The target is chorismate mutase from Streptococcus uberis.

Target sequence: MDLVKIRTEIDKIDQELVQLLEKRLELVSLVADYKKNNKLDVLDRNREEVVLEKVASTVKNKKLENAIKLTYQGIMASSRHYQKERLKKHDEHQ

Starting binder sequence: GPLTPDEELLVETQLMNLAEDLIYDVANGSSEIETVADAILDVIAKNRPPQRIIEAAIEMAFRQRQPSEKVRQKVMAIVERVLERAAELQ

Computed backbone of the complex, before any changes:
Amino acid sequence: MDLVKIRTEIDKIDQELVQLLEKRLELVSLVADYKKNNKLDVLDRNREEVVLEKVASTVKNKKLENAIKLTYQGIMASSRHYQKERLKKHDEHQ
Amino acid sequence: GPLTPDEELLVETQLMNLAEDLIYDVANGSSEIETVADAILDVIAKNRPPQRIIEAAIEMAFRQRQPSEKVRQKVMAIVERVLERAAELQ
């Protein structure tokens, strides 16, 4: 398998990942709206621990577990930042 | 026992991300400041990382966010209090 073919397959995976991340952010936005309406913080430490535990248990190739956990820490941190920015701008334009 | 290199990286990354949240929340006067500070304390108390890991995480967060000097000073004051409380729990 040559490098061009490998990169093409990675590109296909990246397209799927972007679609899934977009859907994840849409659903998390619904959760964030609910939390705002109920005066709850964006950061939910207990829920994030549950997510990481589920991620770790889902990983089949355990040599990849640490890299995937690091990836999910970034996903959740970026999601929190997006929600804080989105909700701040929502308040500023009302 | 001491953290493995993989565990140190996970904790360092987690602390860096929370420190970025703290910088953002202080800069914006967010009501979440105490929640994020408590999360940082929890991570430090639970994992007991060496001080070099904590310092690296905070340095990376400041490098990434580049807050004003006023925000930086407020964040460092909060971090110092968190470290004092973490030491009391050891």
């Amino acid at each position: 398998m040559d490098l061009v073919k490998i990169r093409t397959e990675i590109d296909k995976i990246d397209q799927e990942l972007v679609q899934l991340l977009e859907k994840r952010l849409e659903l998390v936005s619904l959760v964030a709206d609910y939390k705002k309406n109920n005066k709850l913080d964006v950061l939910d430490r207990n829920r994030e621990e549950v997510v990481l535990e589920k991620v770790a248990s889902t990983v089949k190739n355990k040599k990849l577990e640490n890299a995937i956990k690091l990836t999910y820490q970034g996903i959740m941190a970026s999601s929190r930042h997006y929600q804080k920015e989105r909700l701040k701008k929502h308040d500023e334009h009302q | 026992g001491p953290l493995t290199p993989d565990e140190e990286l996970l904790v360092e990354t987690q602390l860096m991300n929370l420190a970025e949240d703290l910088i953002y929340d202080v800069a914006n006067g967010s009501s979440e400041i105490e929640t994020v500070a408590d999360a940082i304390l929890d991570v430090i108390a639970k994992n007991r990382p060496p001080q070099r890991i904590i310092e690296a995480a905070i340095e990376m967060a400041f490098r990434q966010r580049q807050p004003s000097e006023k925000v930086r000073q407020k964040v460092m004051a909060i971090v110092e209090r968190v470290l004092e409380r973490a030491a009391e729990l050891q």

All structures and outcomes here are computed predictions, untested by experiment.

## Round 1: E32H

Binder E32, in helix 2, rests against target D41 and V42 and hydrogen-bonds to the backbone of V42 and L43, despite sharing D41's negative charge. What is the predicted effect of E32H on binding?

Prediction: Decline, and a large one. The variant has no reliable placement on the target. Histidine probably cannot reproduce glutamate's backbone hydrogen bonds. The starting design remains the baseline, which changes only when a variant beats it.

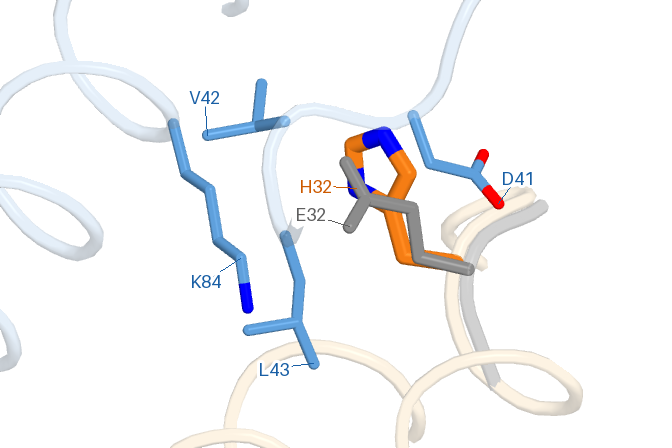
E32H near target D41, V42, L43 and K84, with the old side chain gray, the new one orange and target residues blue. Throughout, dashed lines are the polar contacts of just the one model drawn; the text follows the consensus of the predictions, so the two can differ.

## Round 2: Y24H/E32H

Binder Y24, in helix 1, lies against target H81, K84 and E85, hydrogen-bonding to E85, while E32 holds the target's D41–L43 loop. Is Y24H/E32H expected to bind more tightly than the baseline?

Prediction: No, far less tightly. The binding arrangement is again uncertain. E32H alone already causes a large loss, so this round says little about position 24.

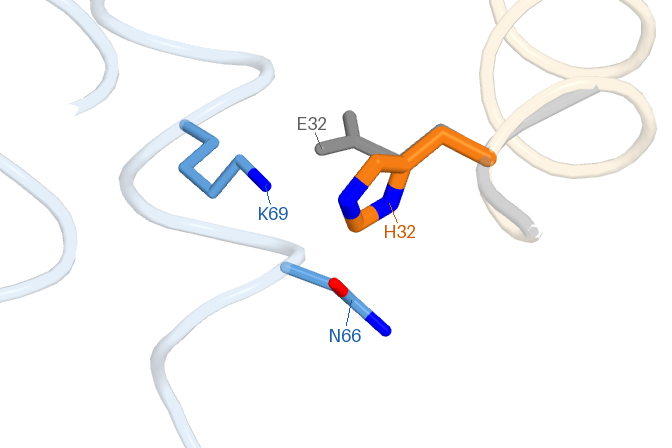
E32H with target N66 and K69, the old binder laid onto the new pose.

## Round 3: E32D

This swap keeps the charge of binder E32 but shortens the side chain that reaches the backbone of target V42 and L43. Could you say whether E32D improves predicted affinity?

Prediction: No, affinity drops. Binder D32 still touches the like-charged target D41, but loses the V42 contact and both backbone bonds. Binder T35 gains a contact with target L43. Aspartate seems to keep the repulsion while falling short of the bonds that offset it.

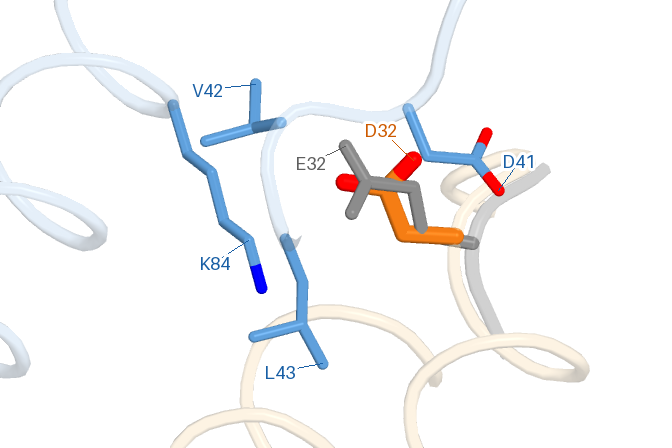
E32D beside target D41, V42, L43 and K84.

## Round 4: E32V/T35V

Binder E32 bonds to the target loop's backbone, and T35, a helical turn away, touches and hydrogen-bonds to target D41. True or false: E32V/T35V is predicted to outperform the baseline in binding.

Prediction: False, it would underperform by a wide margin. No dependable complex emerges. Valine side chains cannot form hydrogen bonds, so the pair plausibly removes both polar links to the loop.

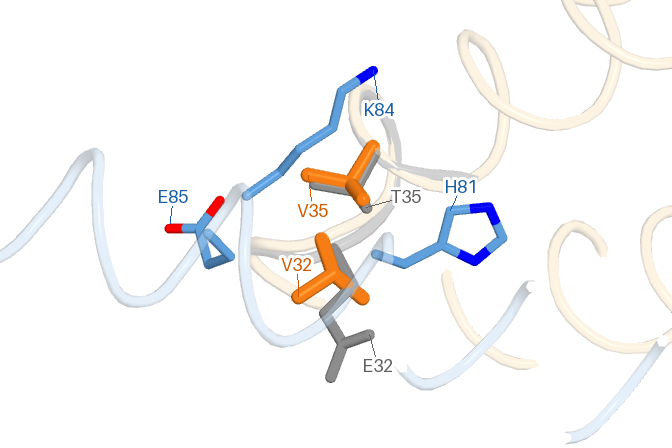
E32V/T35V with target H81, K84 and E85, the old binder superposed on the new pose.

## Round 5: T13S/N17Y

In binder helix 1, T13 touches target L70 and N17 touches target A77. Which word describes the modelled binding consequence of T13S/N17Y?

Prediction: Improvement. Binder S13 hydrogen-bonds to target Q73, and Y17 spreads over target Q73, G74 and A77. Binder A39 and D42 also gain contact with target R45. Glycine has no side chain, so G74 likely leaves a shallow space that suits a ring. The credit cannot be divided, and both swaps enter the baseline.

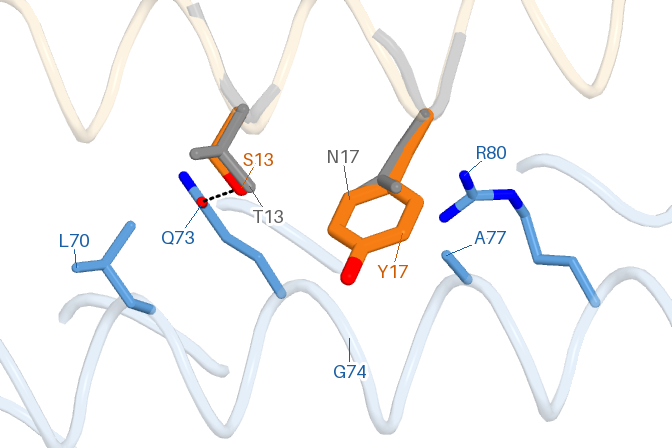
T13S/N17Y with target L70, Q73, G74, A77 and R80.

## Round 6: Y17S/S31Y

Binder Y17 covers target Q73, G74 and A77, whereas S31, in a binder loop, only grazes target D41. Is Y17S/S31Y predicted to bind more tightly than the baseline?

Prediction: No, much less tightly. The binder cannot be placed with confidence. Losing the ring at 17 is a likely cause, though added bulk at 31 could also disturb the approach to the target loop.

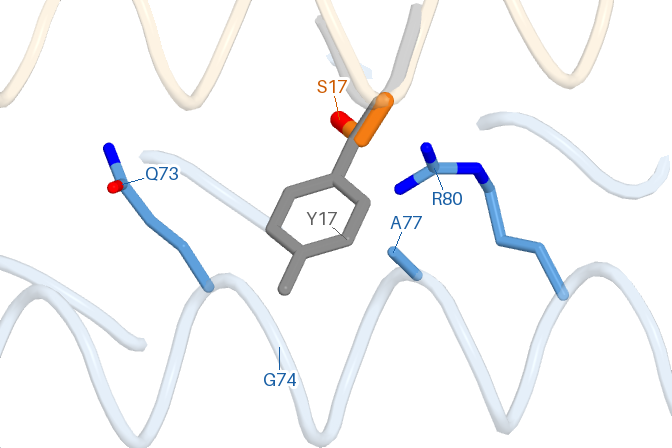
Y17S with target Q73, G74, A77 and R80.

## Round 7: M16K/Y24W

Binder M16, in helix 1, has no lasting target contact. Y24 meets target H81, K84 and E85 and hydrogen-bonds to E85. Can you tell whether M16K/Y24W improves computed affinity?

Prediction: Yes, affinity improves. Binder W24 keeps those interactions and also reaches target K88. Binder K16 finds no steady partner, and D42 stops packing against target R45. The larger ring may help, or lysine may act indirectly, but this round cannot separate them. Both swaps are carried forward.

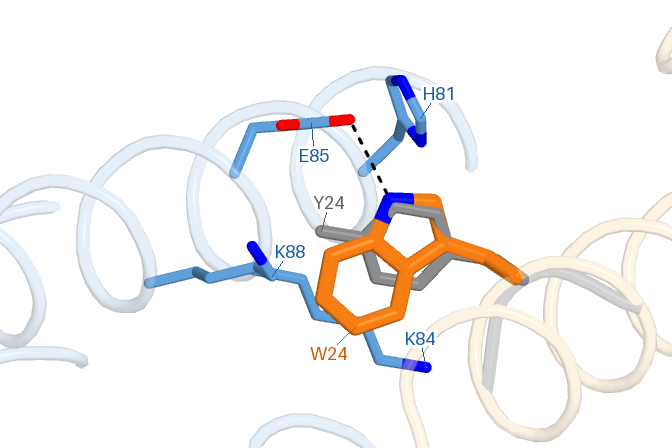
Y24W among target H81, K84, E85 and K88.

## Round 8: S13N/T35W

Binder S13 hydrogen-bonds to target Q73, and T35 touches and hydrogen-bonds to target D41. True or false: S13N/T35W would beat the baseline in modelled binding.

Prediction: False, it would underperform. Both new residues keep those bonds, and N13 adds packing against target L70 and Q73. However, binder E32 loses its bond to the backbone of target L43. Bulky W35 may nudge E32 out of position, although N13 could share the blame.

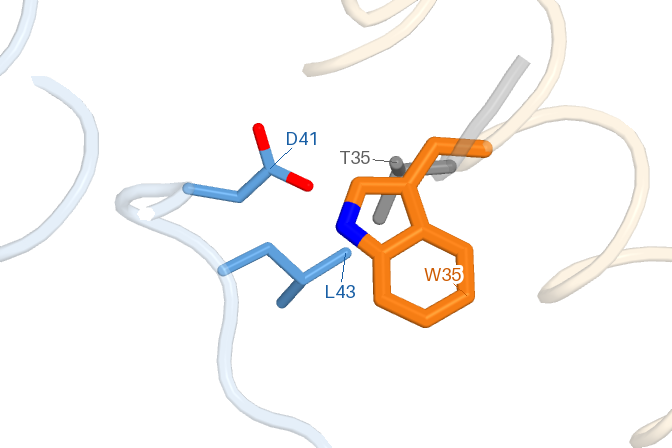
T35W beside target D41 and L43.

## Round 9: S13V/E32Y

Binder S13 bonds to target Q73, and E32 to the backbone of target V42 and L43. What is S13V/E32Y expected to do to binding?

Prediction: Decline, a steep one. V13 touches target L70 and Y32 touches target L43, but neither keeps the hydrogen bonds. Binder T35 also parts from target D41. Nonpolar contact appears to be a poor substitute for these polar links.

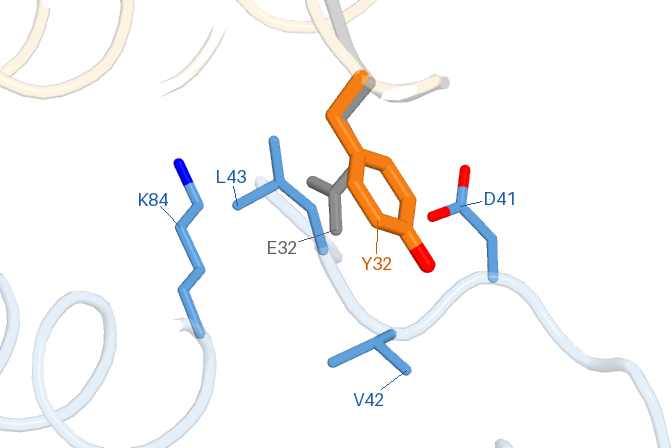
E32Y with target D41, V42, L43 and K84.

## Round 10: L18G/D42E

Binder L18, in helix 1, brushes target L43 and R80. D42, in helix 2, forms a salt bridge with target R45 near the like-charged target E49. Is L18G/D42E modelled to bind more tightly than the baseline?

Prediction: No, less tightly. Binder E42 keeps the bridge and avoids E49, while G18 has no steady contact. These changes hardly explain the loss. Glycine may destabilize helix 1 or remove packing that supports it.

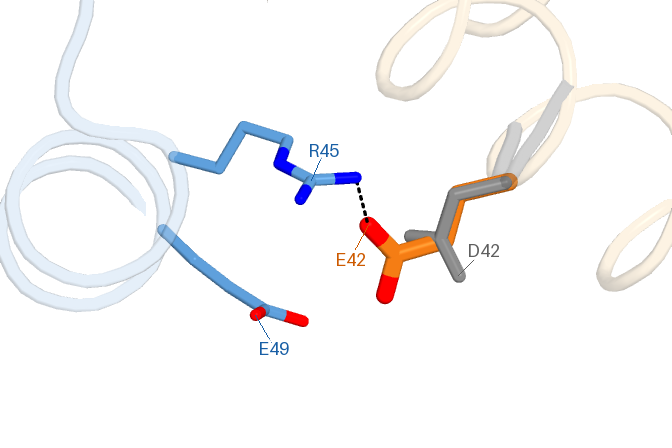
D42E with target R45 and E49.

## Round 11: D6A/E32R

Binder D6, early in helix 1, touches and hydrogen-bonds to target N66. E32 holds the target loop's backbone beside acidic D41. Would you tell me whether D6A/E32R improves predicted affinity?

Prediction: No, affinity drops sharply. R32 forms a salt bridge with target D41, but the backbone bonds vanish, binder T35 loses D41, and A6 scarcely reaches N66. The new charge pair seems too little to repay the lost hydrogen bonds.

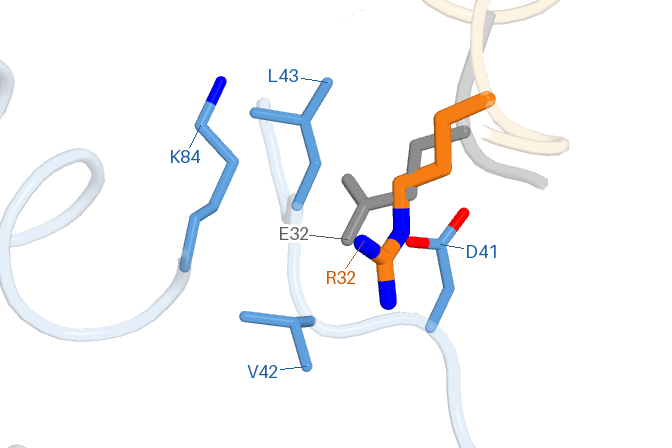
E32R with target D41, V42, L43 and K84.

## Round 12: Q14E

Binder Q14, in helix 1, makes only glancing contact with target R45 and Q73. True or false: Q14E is expected to bind better than the baseline.

Prediction: True, it would outperform it. E14 forms a salt bridge with target R45. Glutamate is about the same size as glutamine, so the added negative charge is the likely reason. Q14E joins the baseline.

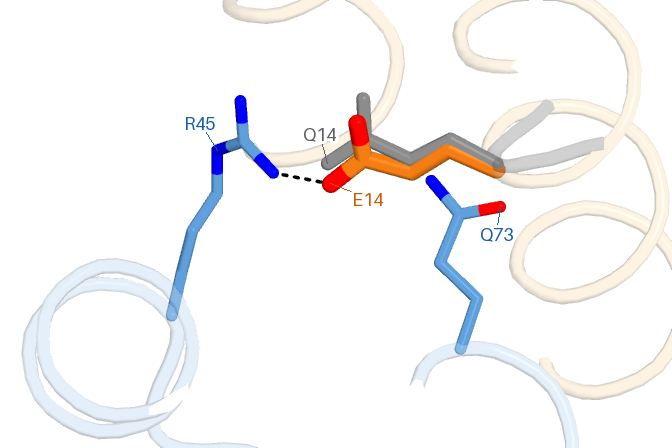
Q14E with target R45 and Q73.

## Round 13: L9I/A39G

Binder L9, in helix 1, lightly contacts target N66 and L70, and A39, in helix 2, skims target L43 and R45. What verdict sums up the predicted binding effect of L9I/A39G?

Prediction: Decline, and by a lot. No trustworthy pose results, which such faint original contacts do not explain. Isoleucine and glycine both favor helices less than the residues they replace, so the binder's own fold may suffer.

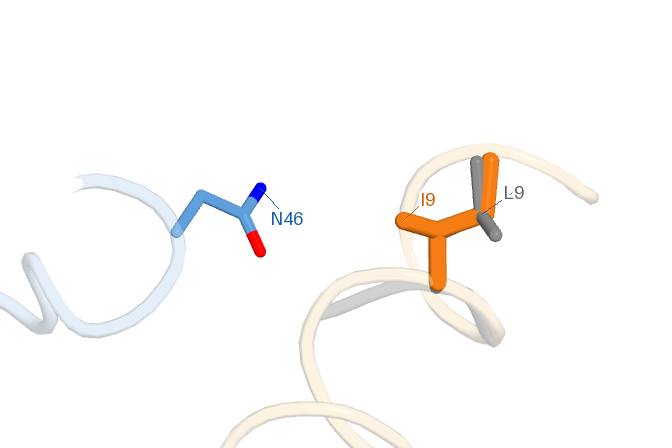
L9I with target N46, the old binder overlaid on the new pose.

## Round 14: E14G/E32D

Binder E14 pairs with target R45, and E32 bonds to the backbone of target V42 and L43. Is E14G/E32D expected to bind more tightly than the baseline?

Prediction: No, far less tightly. The binder's position is unresolved. E32D alone causes a smaller loss on an earlier baseline in round 3, which suggests that trading the salt bridge for a flexible glycine adds to the damage.

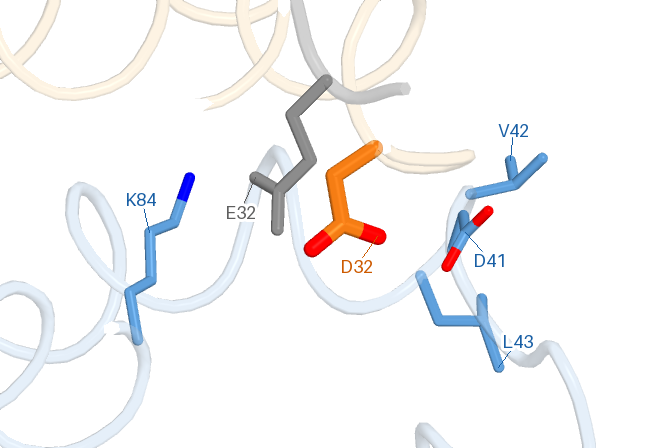
E32D near target D41, V42, L43 and K84.

## Round 15: L10V/D42Q

Binder L10, in helix 1, nestles against target N66, K69 and L70, with a backbone hydrogen bond to target Q73. D42 pairs with target R45. Could you say whether L10V/D42Q improves modelled affinity?

Prediction: No, affinity drops. V10 keeps the backbone bond but packs only against L70, and Q42 merely brushes R45. A like-charge approach between binder K46 and target R45 disappears, apparently without making up for the reduced packing and lost salt bridge. Either swap could dominate.

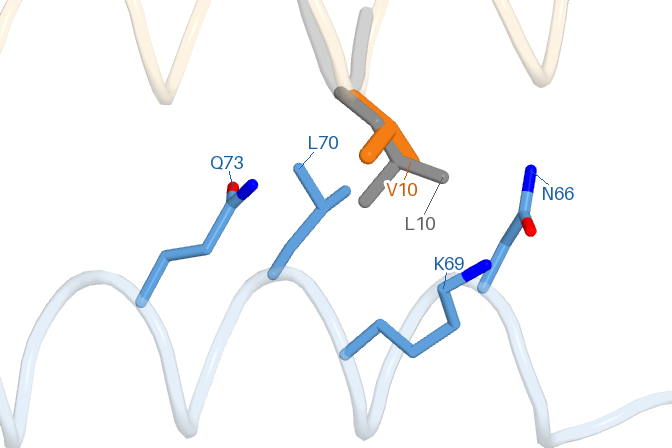
L10V with target N66, K69, L70 and Q73.

## Round 16: D6P

Binder D6 sits against target N66 near the start of helix 1. True or false: D6P would outdo the baseline in predicted binding.

Prediction: False, it would fall far behind. The model offers no convincing bound arrangement. Proline is often tolerated in a helix's first turn, but here its rigid ring, or the loss of aspartate's polar group, may upset the fit beside N66.

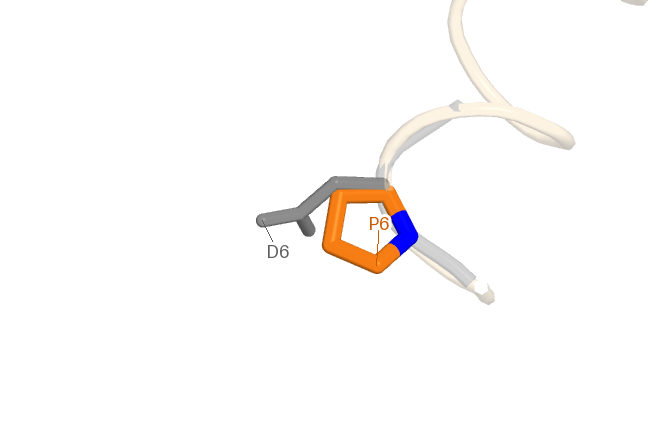
D6P with the old binder laid onto the new pose and no target residue near enough to draw.

## Round 17: W24Y

Binder W24 contacts target H81, K84, E85 and K88 and hydrogen-bonds to E85. What is the computed binding consequence of restoring tyrosine with W24Y?

Prediction: None, or close to it. Y24 loses the K88 contact but keeps the rest, so either ring appears adequate. This cautions against crediting round 7 to tryptophan alone: M16K may contribute, though no contact shows how. The baseline keeps W24.

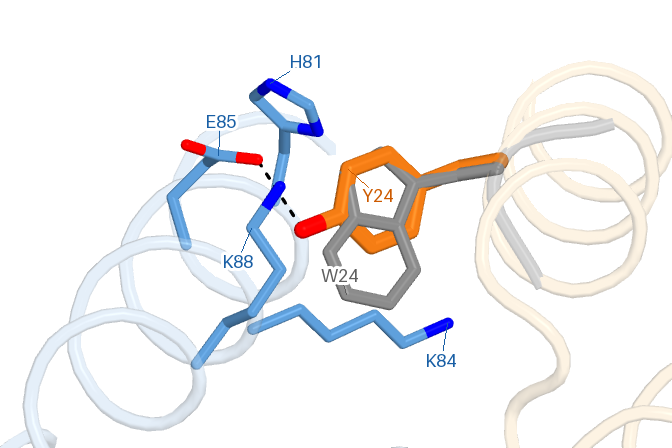
W24Y among target H81, K84, E85 and K88.

## Round 18: S13T/Y17N

Binder S13 bonds to target Q73, and Y17 lies across target Q73, G74 and A77. Is S13T/Y17N, which restores both starting residues, predicted to bind more tightly than the baseline?

Prediction: No, less tightly. T13 exchanges the Q73 bond for contact with target L70, and N17 reaches only A77. This mirrors round 5, suggesting that the serine and tyrosine pair still helps after the later swaps.

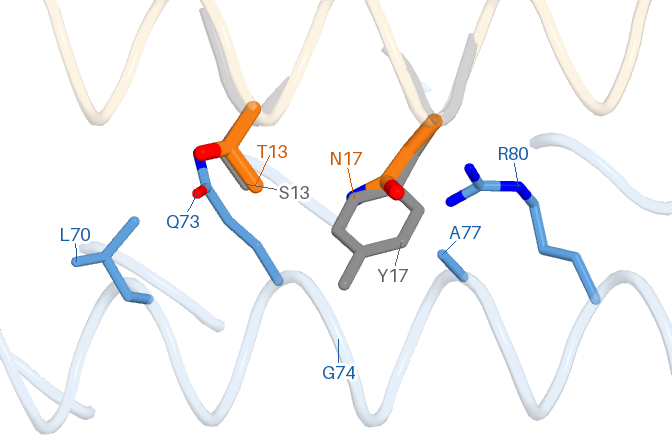
S13T/Y17N with target L70, Q73, G74, A77 and R80.

## Round 19: E14L/A39V

Binder E14 forms a salt bridge with target R45, and A39 just grazes target L43 and R45. Can you tell whether E14L/A39V improves expected affinity?

Prediction: No, affinity drops greatly. The complex is too uncertain to assign new contacts. Leucine cannot supply the charge pairing, and valine may crowd a spot suited to alanine, but the two effects are not separated.

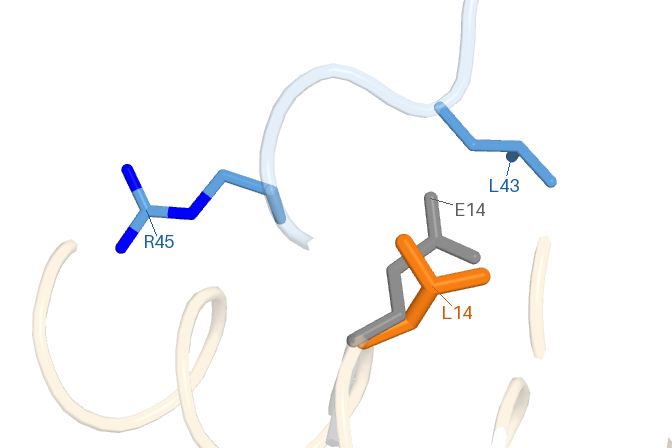
E14L with target L43 and R45, the old binder superposed on the new pose.

## The resulting design

The best design carries T13S/Q14E/M16K/N17Y/Y24W. It is predicted to bind far better than the start, and its interface is modelled with confidence.

Final sequence: GPLTPDEELLVESELKYLAEDLIWDVANGSSEIETVADAILDVIAKNRPPQRIIEAAIEMAFRQRQPSEKVRQKVMAIVERVLERAAELQ

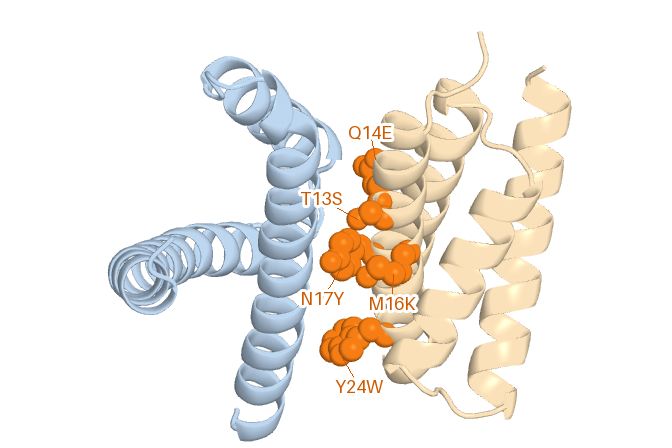
The whole final complex, with the target pale blue, the binder pale orange and side chains that differ from the start as orange spheres.

Along binder helix 1, the predictions favor aspartate at 6 and leucine at 10 by target N66, with the leucine also covering K69 and L70. They favor a small hydrogen-bonding serine at 13 together with tyrosine at 17 for target Q73, G74 and A77, and glutamate at 14 for target R45. Either tyrosine or tryptophan serves at 24, against target H81, K84 and E85.

In helix 2, they favor glutamate at 32, long enough to reach the backbone of target V42 and L43. Threonine at 35 for target D41 and an acid at 42 for target R45 also look useful, though that evidence comes from paired swaps. Other modelled contacts are never probed, including salt bridges from binder D21 to target R80 and K84, from D25 to K84, and from K46 to E49.

The predictions argue against replacing binder E32, however tempting its closeness to another acid makes that, and against proline at 6. Every variant that adds glycine to a helix or gives up a salt bridge to target R45 also fares worse, although each carries a second swap.